# A nanobody against an HNH domain-containing protein

The nanobody covers a two-part surface on an HNH domain-containing protein from Eubacteriales. One part is a helix near the C-terminus, where hydrophobic side chains lie among glutamates and a lysine. The other is the end of a neighbouring helix and the loop that follows it.

Target sequence: MLKSCQYCGRIHPKNYDCGRKPKRIKRDTKAYRFHRTQAWQDKSIEIRRRDHYLCQCCIRLMHGTMRKHNYDDLSVHHIVPIAEDYEQRLDDDNLITVCGHHHEMAESGQIDREVLHEIAKEQNEKREMQG

Starting nanobody: EVQLVESGGGLVQPGGSLRLSCAASGSISYIFYMAWYRQAPGKGRELVAGIYSSGRTEYADSVKGRFTISRDNAKNTLYLQMNSLRPEDTAVYYCAFKIYLASEPNAKEYWGQGTLVTVSS

This is the structural model for those sequences.
């Protein structure tokens, strides 16, 4: 069957490889390998619990917040990325629970890392005081 | 609009004590950092003490052991307890907050108008 190709714009058979179809790239990086470890899975759960399963930027009504108590689309974000400093990969002060929107803001530099570090430290202090 | 109001300045003898306050008003999302700065006549503005949202503090070497920064998060109020005051502590003291607002993607820095502390015999 001939169809217009969404990648190259030419008409060719559906199964014809025109070389313009984006390849899905998986890289065997330290970050990729680390995210598959049991240690990360356990830490990720621990940090989500520390953060009460809420986006820590939304609860503080930071820019881009649609609702204060946001429990959707959460992930545990490395403030200093693994690629920059592998040794901080499991540090509680380097980990924060955020929604997808604030995760993108953090990665693009719209939220200073110093602020994210202080939020993580604040959460660590609250957890320690609760015992 | 966020406004910072300092109070507690005045004239005190060497060895005396003062407690400065700085209250923030307005629509505030998140206060990341609060600090006291001072500026003596003919000199630049210098950090005296700062406190982060985590509770972590920092002090200028010249005031360590004599000054204590603290806060009341419920009132968005910053304090500076100044003990064992010296003539060289004479300055206009300013509070400064770094604040995230819902309307802005970046933190903004807000300053009070200053309160004069004079340490003199």

Effects on binding are judged by computer from modelled complexes, so neither structures nor outcomes are measured. Numbering is sequential along each chain and follows no antibody scheme.

At the start, the nanobody's CDR2 lies against the target helix around E118, CDR3 meets the target loop at M62 and H63, and CDR1 spans both parts. All mutations are in the nanobody. Each mutant is made from and compared with the reference, the best design so far.

## Y30E

The CDR1 mutant Y30E is predicted to bind far more weakly. Y30 rests against target R60 and I119, and with glutamate there is no reliable model of the complex. Although a carboxylate might pair with arginine, it probably cannot replace the ring's broad packing surface.

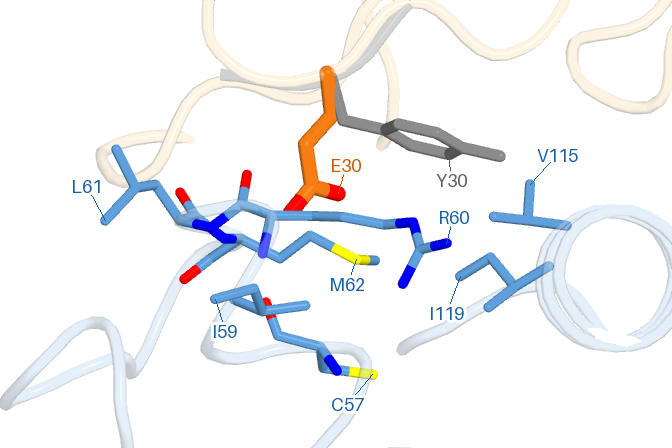
Y30E is laid onto the reference pose near target R60 and I119, with the old side chain gray, the new one orange and target residues blue. Only one of the repeated predictions is pictured each time, with dashes for its possible hydrogen bonds; the description keeps to bonds found in a majority of the models.

## E104D

E104D, in CDR3, leaves predicted affinity essentially unchanged and is not kept. Either acid only grazes target H63, so side-chain length seems to matter little here.

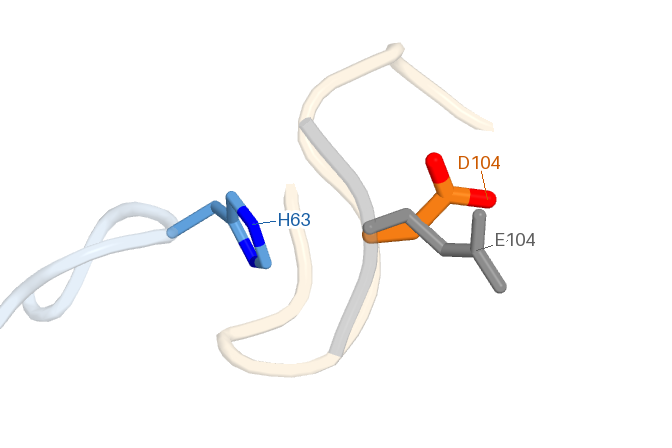
E104D is shown beside target H63.

## Y30Q

With Y30Q, predicted affinity is far lower. The ring that lay on target R60 and I119 is gone, and the nanobody cannot be placed with confidence. Glutamine is neutral, which suggests that charge alone does not explain the glutamate result.

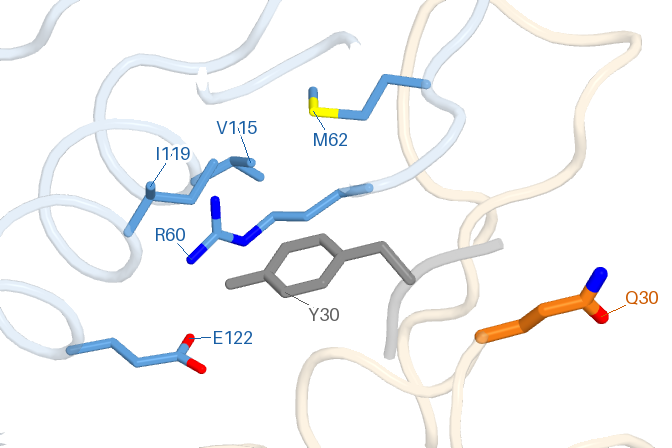
Y30Q is shown with target R60, I119 and E122.

## L101F/S103G

The CDR3 mutant L101F/S103G is predicted to bind much more weakly. L101 only brushes target L61 and H63, and S103 just reaches H63, yet the mutant has no dependable binding geometry. Such slight contacts do not explain the loss, and neither mutation can be singled out.

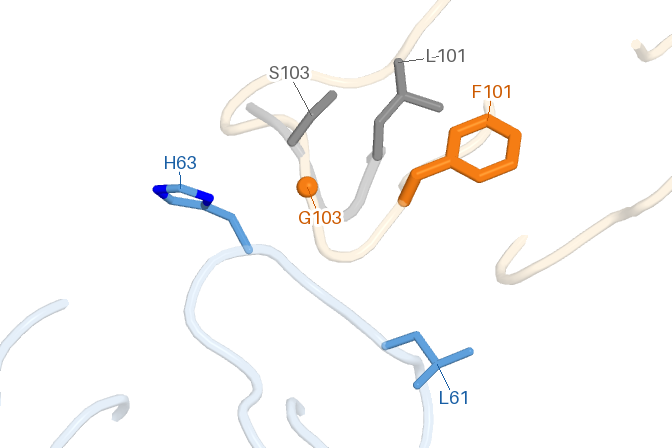
L101F/S103G appears beside target L61 and H63.

## S53A/A102L

S53A/A102L is predicted to bind more tightly and becomes the reference. In CDR2, A53 packs against target E122, which serine hardly reached. In CDR3, L102 keeps the backbone hydrogen bond to target H63, and its larger side chain reaches target T65. Nanobody Y30 also gains a hydrogen bond to target E122. Fuller packing plausibly helps, although the share of each mutation is unknown.

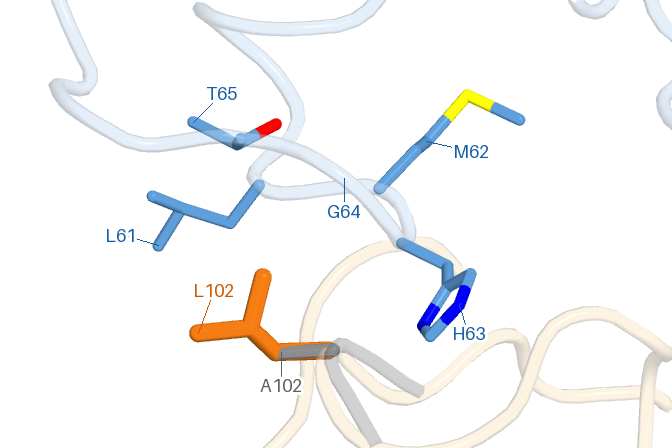
A102L is shown along the target loop from L61 to T65.

## F32I/A53R

Predicted affinity is far lower for F32I/A53R, which yields no trustworthy complex. In the reference, CDR1 residue F32 lies across target E114, V115 and E118, while A53 touches target E122. Isoleucine may cover the helix poorly, arginine may be too bulky, or both.

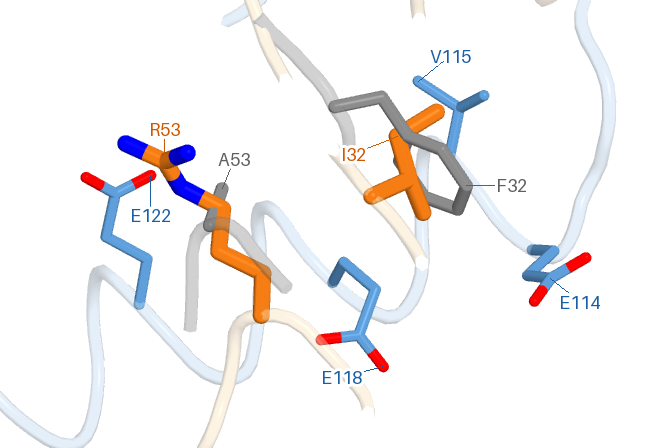
F32I/A53R appears with target E114, V115, E118 and E122.

## Y30W

Y30W is predicted to bind far more tightly and is carried forward. Like tyrosine, tryptophan contacts target R60 and I119 and hydrogen-bonds to E122, but its packing now takes in V115 in place of E122. The larger ring appears to fill this hydrophobic patch better while still offering a donor to the acid at its edge.

Elsewhere, nanobody R56 gains a salt bridge with target E114. The backbone of target L61 loses its hydrogen bond with nanobody S29 and forms one with the backbone of nanobody L102.

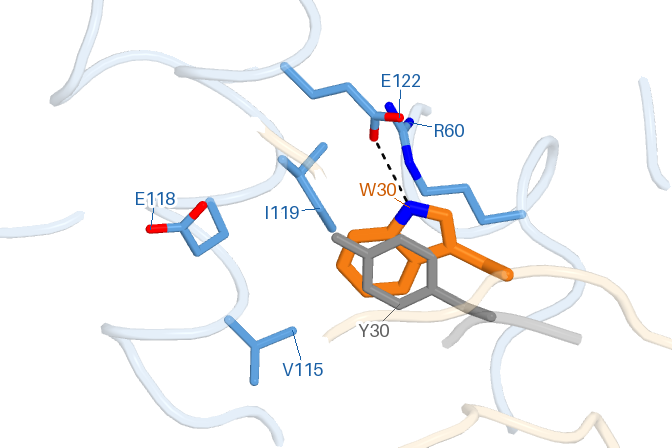
Y30W is shown among target R60, V115, I119 and E122.

## F32K

For F32K, predicted affinity is much lower, and the binding geometry is uncertain. Lysine might seem suited to target E114 and E118, but phenylalanine packs against these residues and V115. The site probably favors a flat nonpolar face over a complementary charge.

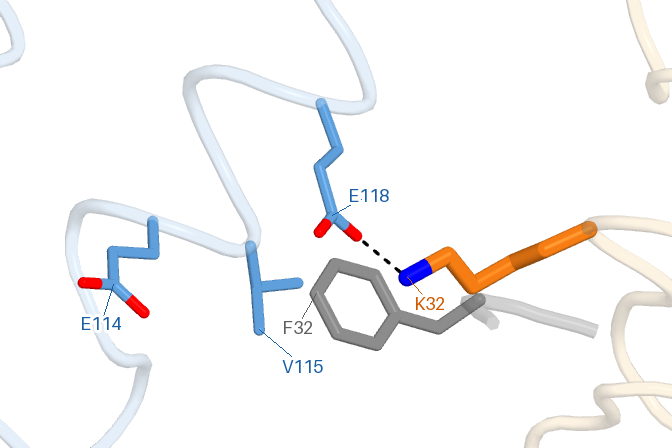
F32K is shown against target E114, V115 and E118.

## W30F

The W30F mutant is predicted to bind more weakly. Phenylalanine still meets target R60 and I119 but gives up V115 and the hydrogen bond to E122, and nanobody Y100 loses its packing against target M62. An aromatic ring seems enough to hold the pose, with tryptophan's size and donor adding to the fit.

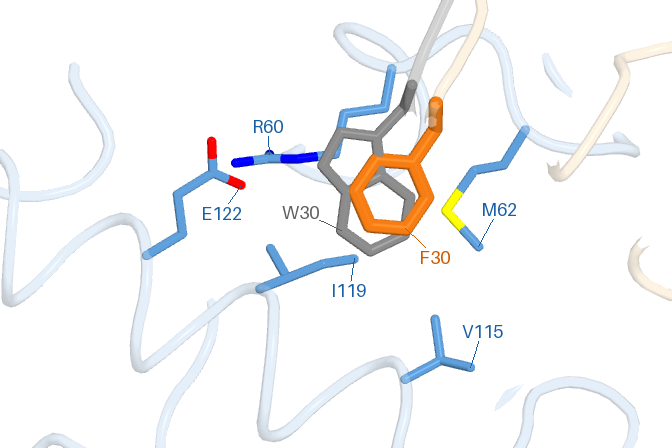
W30F appears with target R60, V115, I119 and E122.

## Y100W

Y100W, in CDR3, lowers predicted affinity. Either ring sits on target M62 and V115, but the backbone hydrogen bond between nanobody L102 and target L61 disappears. The bulkier ring may nudge the adjoining stretch of CDR3 out of position.

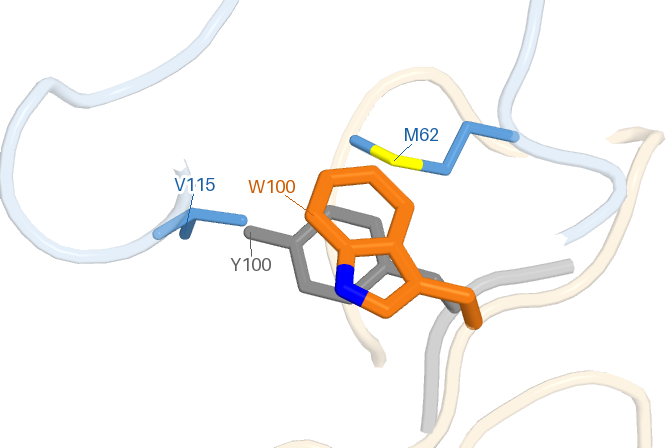
Y100W is shown beside target M62 and V115.

## L101D

With L101D, predicted affinity is higher, and this mutant becomes the reference. Leucine only skimmed target L61, M62 and H63, whereas the backbone of D101 hydrogen-bonds to that of H63. Nanobody L102 now packs against target L61 as S29 ceases to, and nanobody S54 adds a backbone hydrogen bond to target E118. Aspartate gains no salt bridge, so it may act by favoring a loop shape that matches the target's main chain.

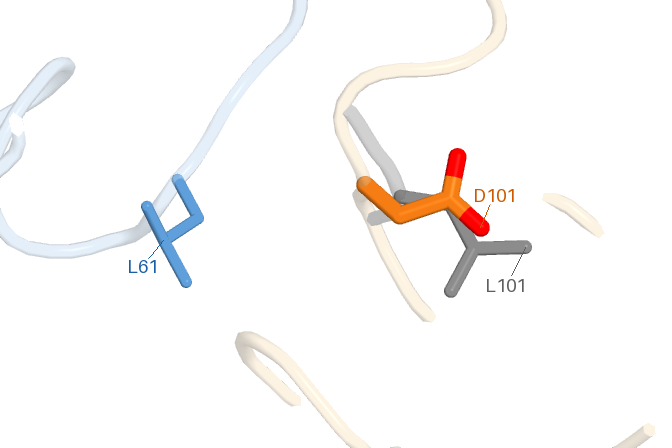
L101D is shown near target L61.

## P105G

P105G is predicted to bind far more weakly. This CDR3 proline leans on target H63, and the glycine mutant has no convincing placement. Glycine removes both a packing surface and a backbone restraint, and either loss could matter.

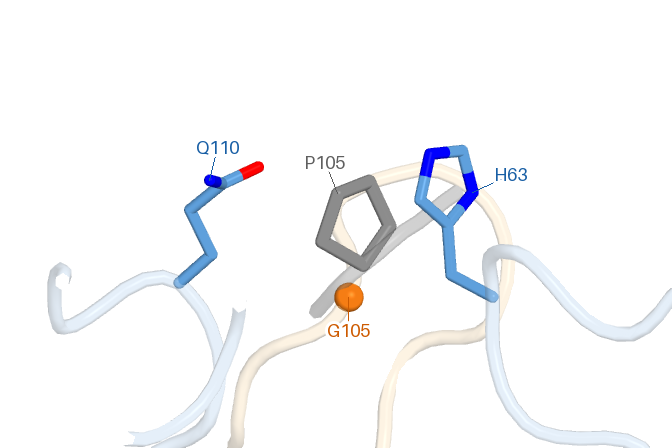
P105G appears with target H63 and Q110.

## S54P/S103I

Predicted affinity drops steeply with S54P/S103I. In CDR2, proline packs against target E118, K121 and E122 but forfeits serine's hydrogen bonds to E118, having neither a hydroxyl nor a backbone NH. Position 103 stays in marginal contact with target H63. The lost bonds are the likelier cause, though the mutations are not tested separately.

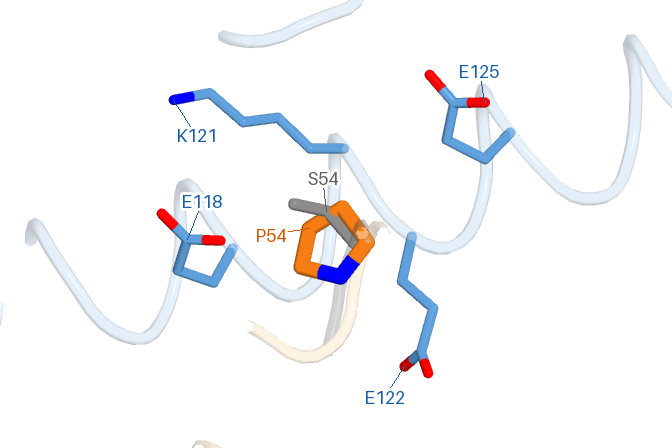
S54P is shown with target E118, K121, E122 and E125.

## P105N

The P105N mutant is predicted to bind much more weakly. In place of proline's contact with target H63, asparagine hydrogen-bonds to the backbone of Q110, packs against I111 and makes a main-chain hydrogen bond with D112.

The pose shifts as well. Nanobody Y52, A53 and S54 gain contacts with target K121, E122 and E125, respectively. However, nanobody W30 loses its hydrogen bond to target E122, F32 its packing with E114, and Y52 its packing with E118. The new contacts apparently do not repay the disturbance to these aromatic residues.

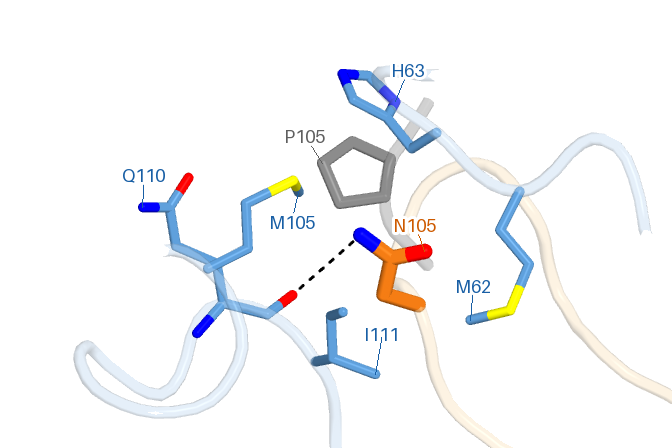
P105N is shown among target H63, Q110 and I111.

## A53R/D101L

A53R/D101L has far lower predicted affinity and gives no reliable complex. D101L undoes a favorable mutation, the one that brought a backbone hydrogen bond to target H63. A53 by now only brushes target E118 and E122, and arginine may fit poorly despite these nearby acids, but its effect is never seen alone.

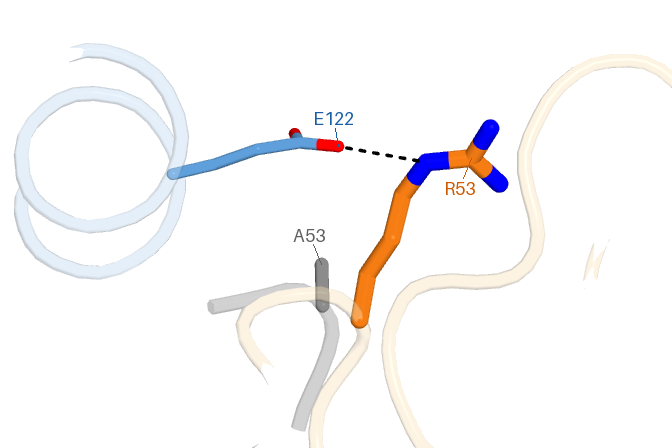
A53R appears beside target E122.

## Y100R

Y100R is predicted to bind far more weakly, with no well-defined pose. Tyrosine's partners, target M62 and V115, are nonpolar and probably accommodate a flexible, charged side chain poorly.

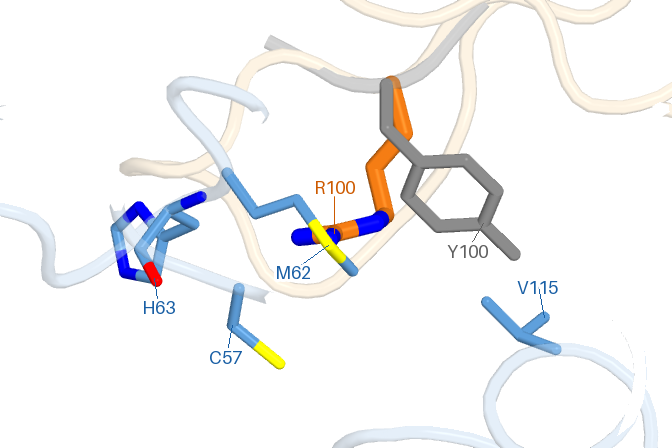
Y100R is laid onto the reference pose near target M62, H63 and V115.

## S29N

Predicted affinity stays about the same with the CDR1 mutation S29N, so the reference keeps its serine. S29 scarcely meets target R60 and L61, while asparagine packs against L61 and hydrogen-bonds to its backbone. These contacts bring no evident gain, perhaps because they only replace interactions with water.

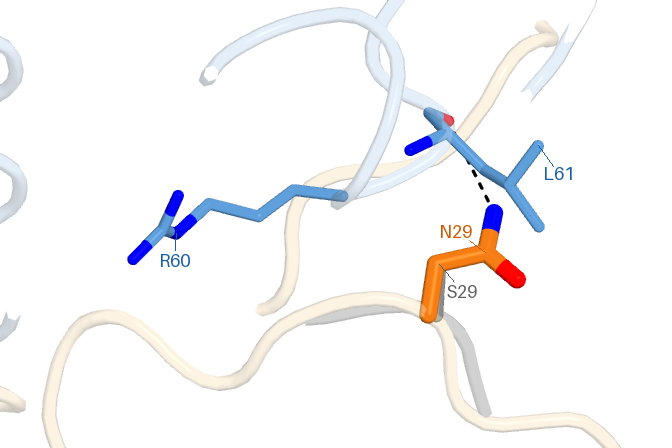
S29N is shown beside target R60 and L61.

## S54I

S54I is predicted to bind much more weakly. Isoleucine lies against target K121, E122 and E125, but serine's backbone and side-chain hydrogen bonds to E118 are gone. As in the proline mutant, extra packing seems a poor substitute for hydrogen bonding on this charged part of the helix.

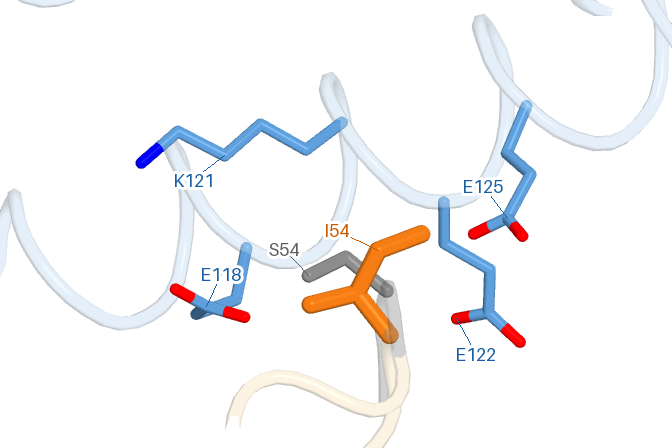
S54I appears with target E118, K121, E122 and E125.

## S53A/A102L/Y30W/L101D

The best design overall carries these four mutations and is predicted to bind far more tightly than the starting nanobody, in a confidently modelled complex.

Final nanobody: EVQLVESGGGLVQPGGSLRLSCAASGSISWIFYMAWYRQAPGKGRELVAGIYASGRTEYADSVKGRFTISRDNAKNTLYLQMNSLRPEDTAVYYCAFKIYDLSEPNAKEYWGQGTLVTVSS

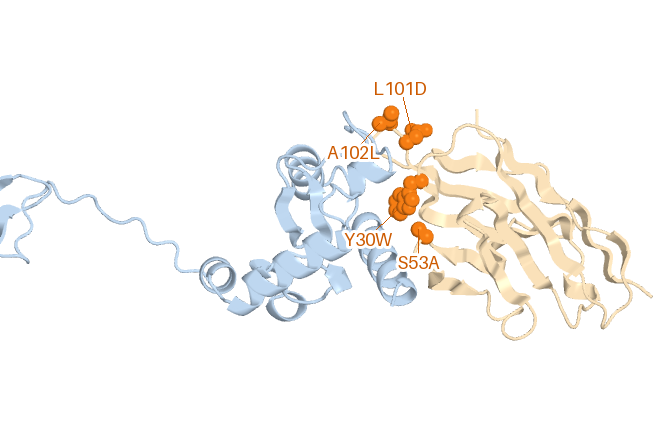
The final complex shows the target in pale blue and the nanobody in pale orange, with the side chains from Y30W, S53A, L101D and A102L as orange spheres.

## What this target wants from a binder

The predictions favor aromatic side chains around target V115. Tryptophan is the best residue tried at nanobody position 30, where it also covers target R60 and I119 and hydrogen-bonds to E122. Phenylalanine at 32 lies along the helix, and tyrosine at 100 reaches target M62.

On the charged part of the helix, they favor a small hydrogen-bond donor, serine, at position 54. It engages target E118, as do nanobody Y52 by packing and R56 by a salt bridge. Along the target loop from L61 to T65, they favor a CDR3 that pairs through its backbone, with aspartate at 101, leucine at 102 (introduced together with alanine at 53) and proline at 105 resting on target H63.

The predictions disfavor charged or flexible polar replacements for the aromatic residues, a larger ring at 100, nonpolar residues at 54 and loss of the proline at 105. Arginine at 53 is suspect, though never tested alone. The conservative mutations at peripheral positions 29 and 104 make little predicted difference.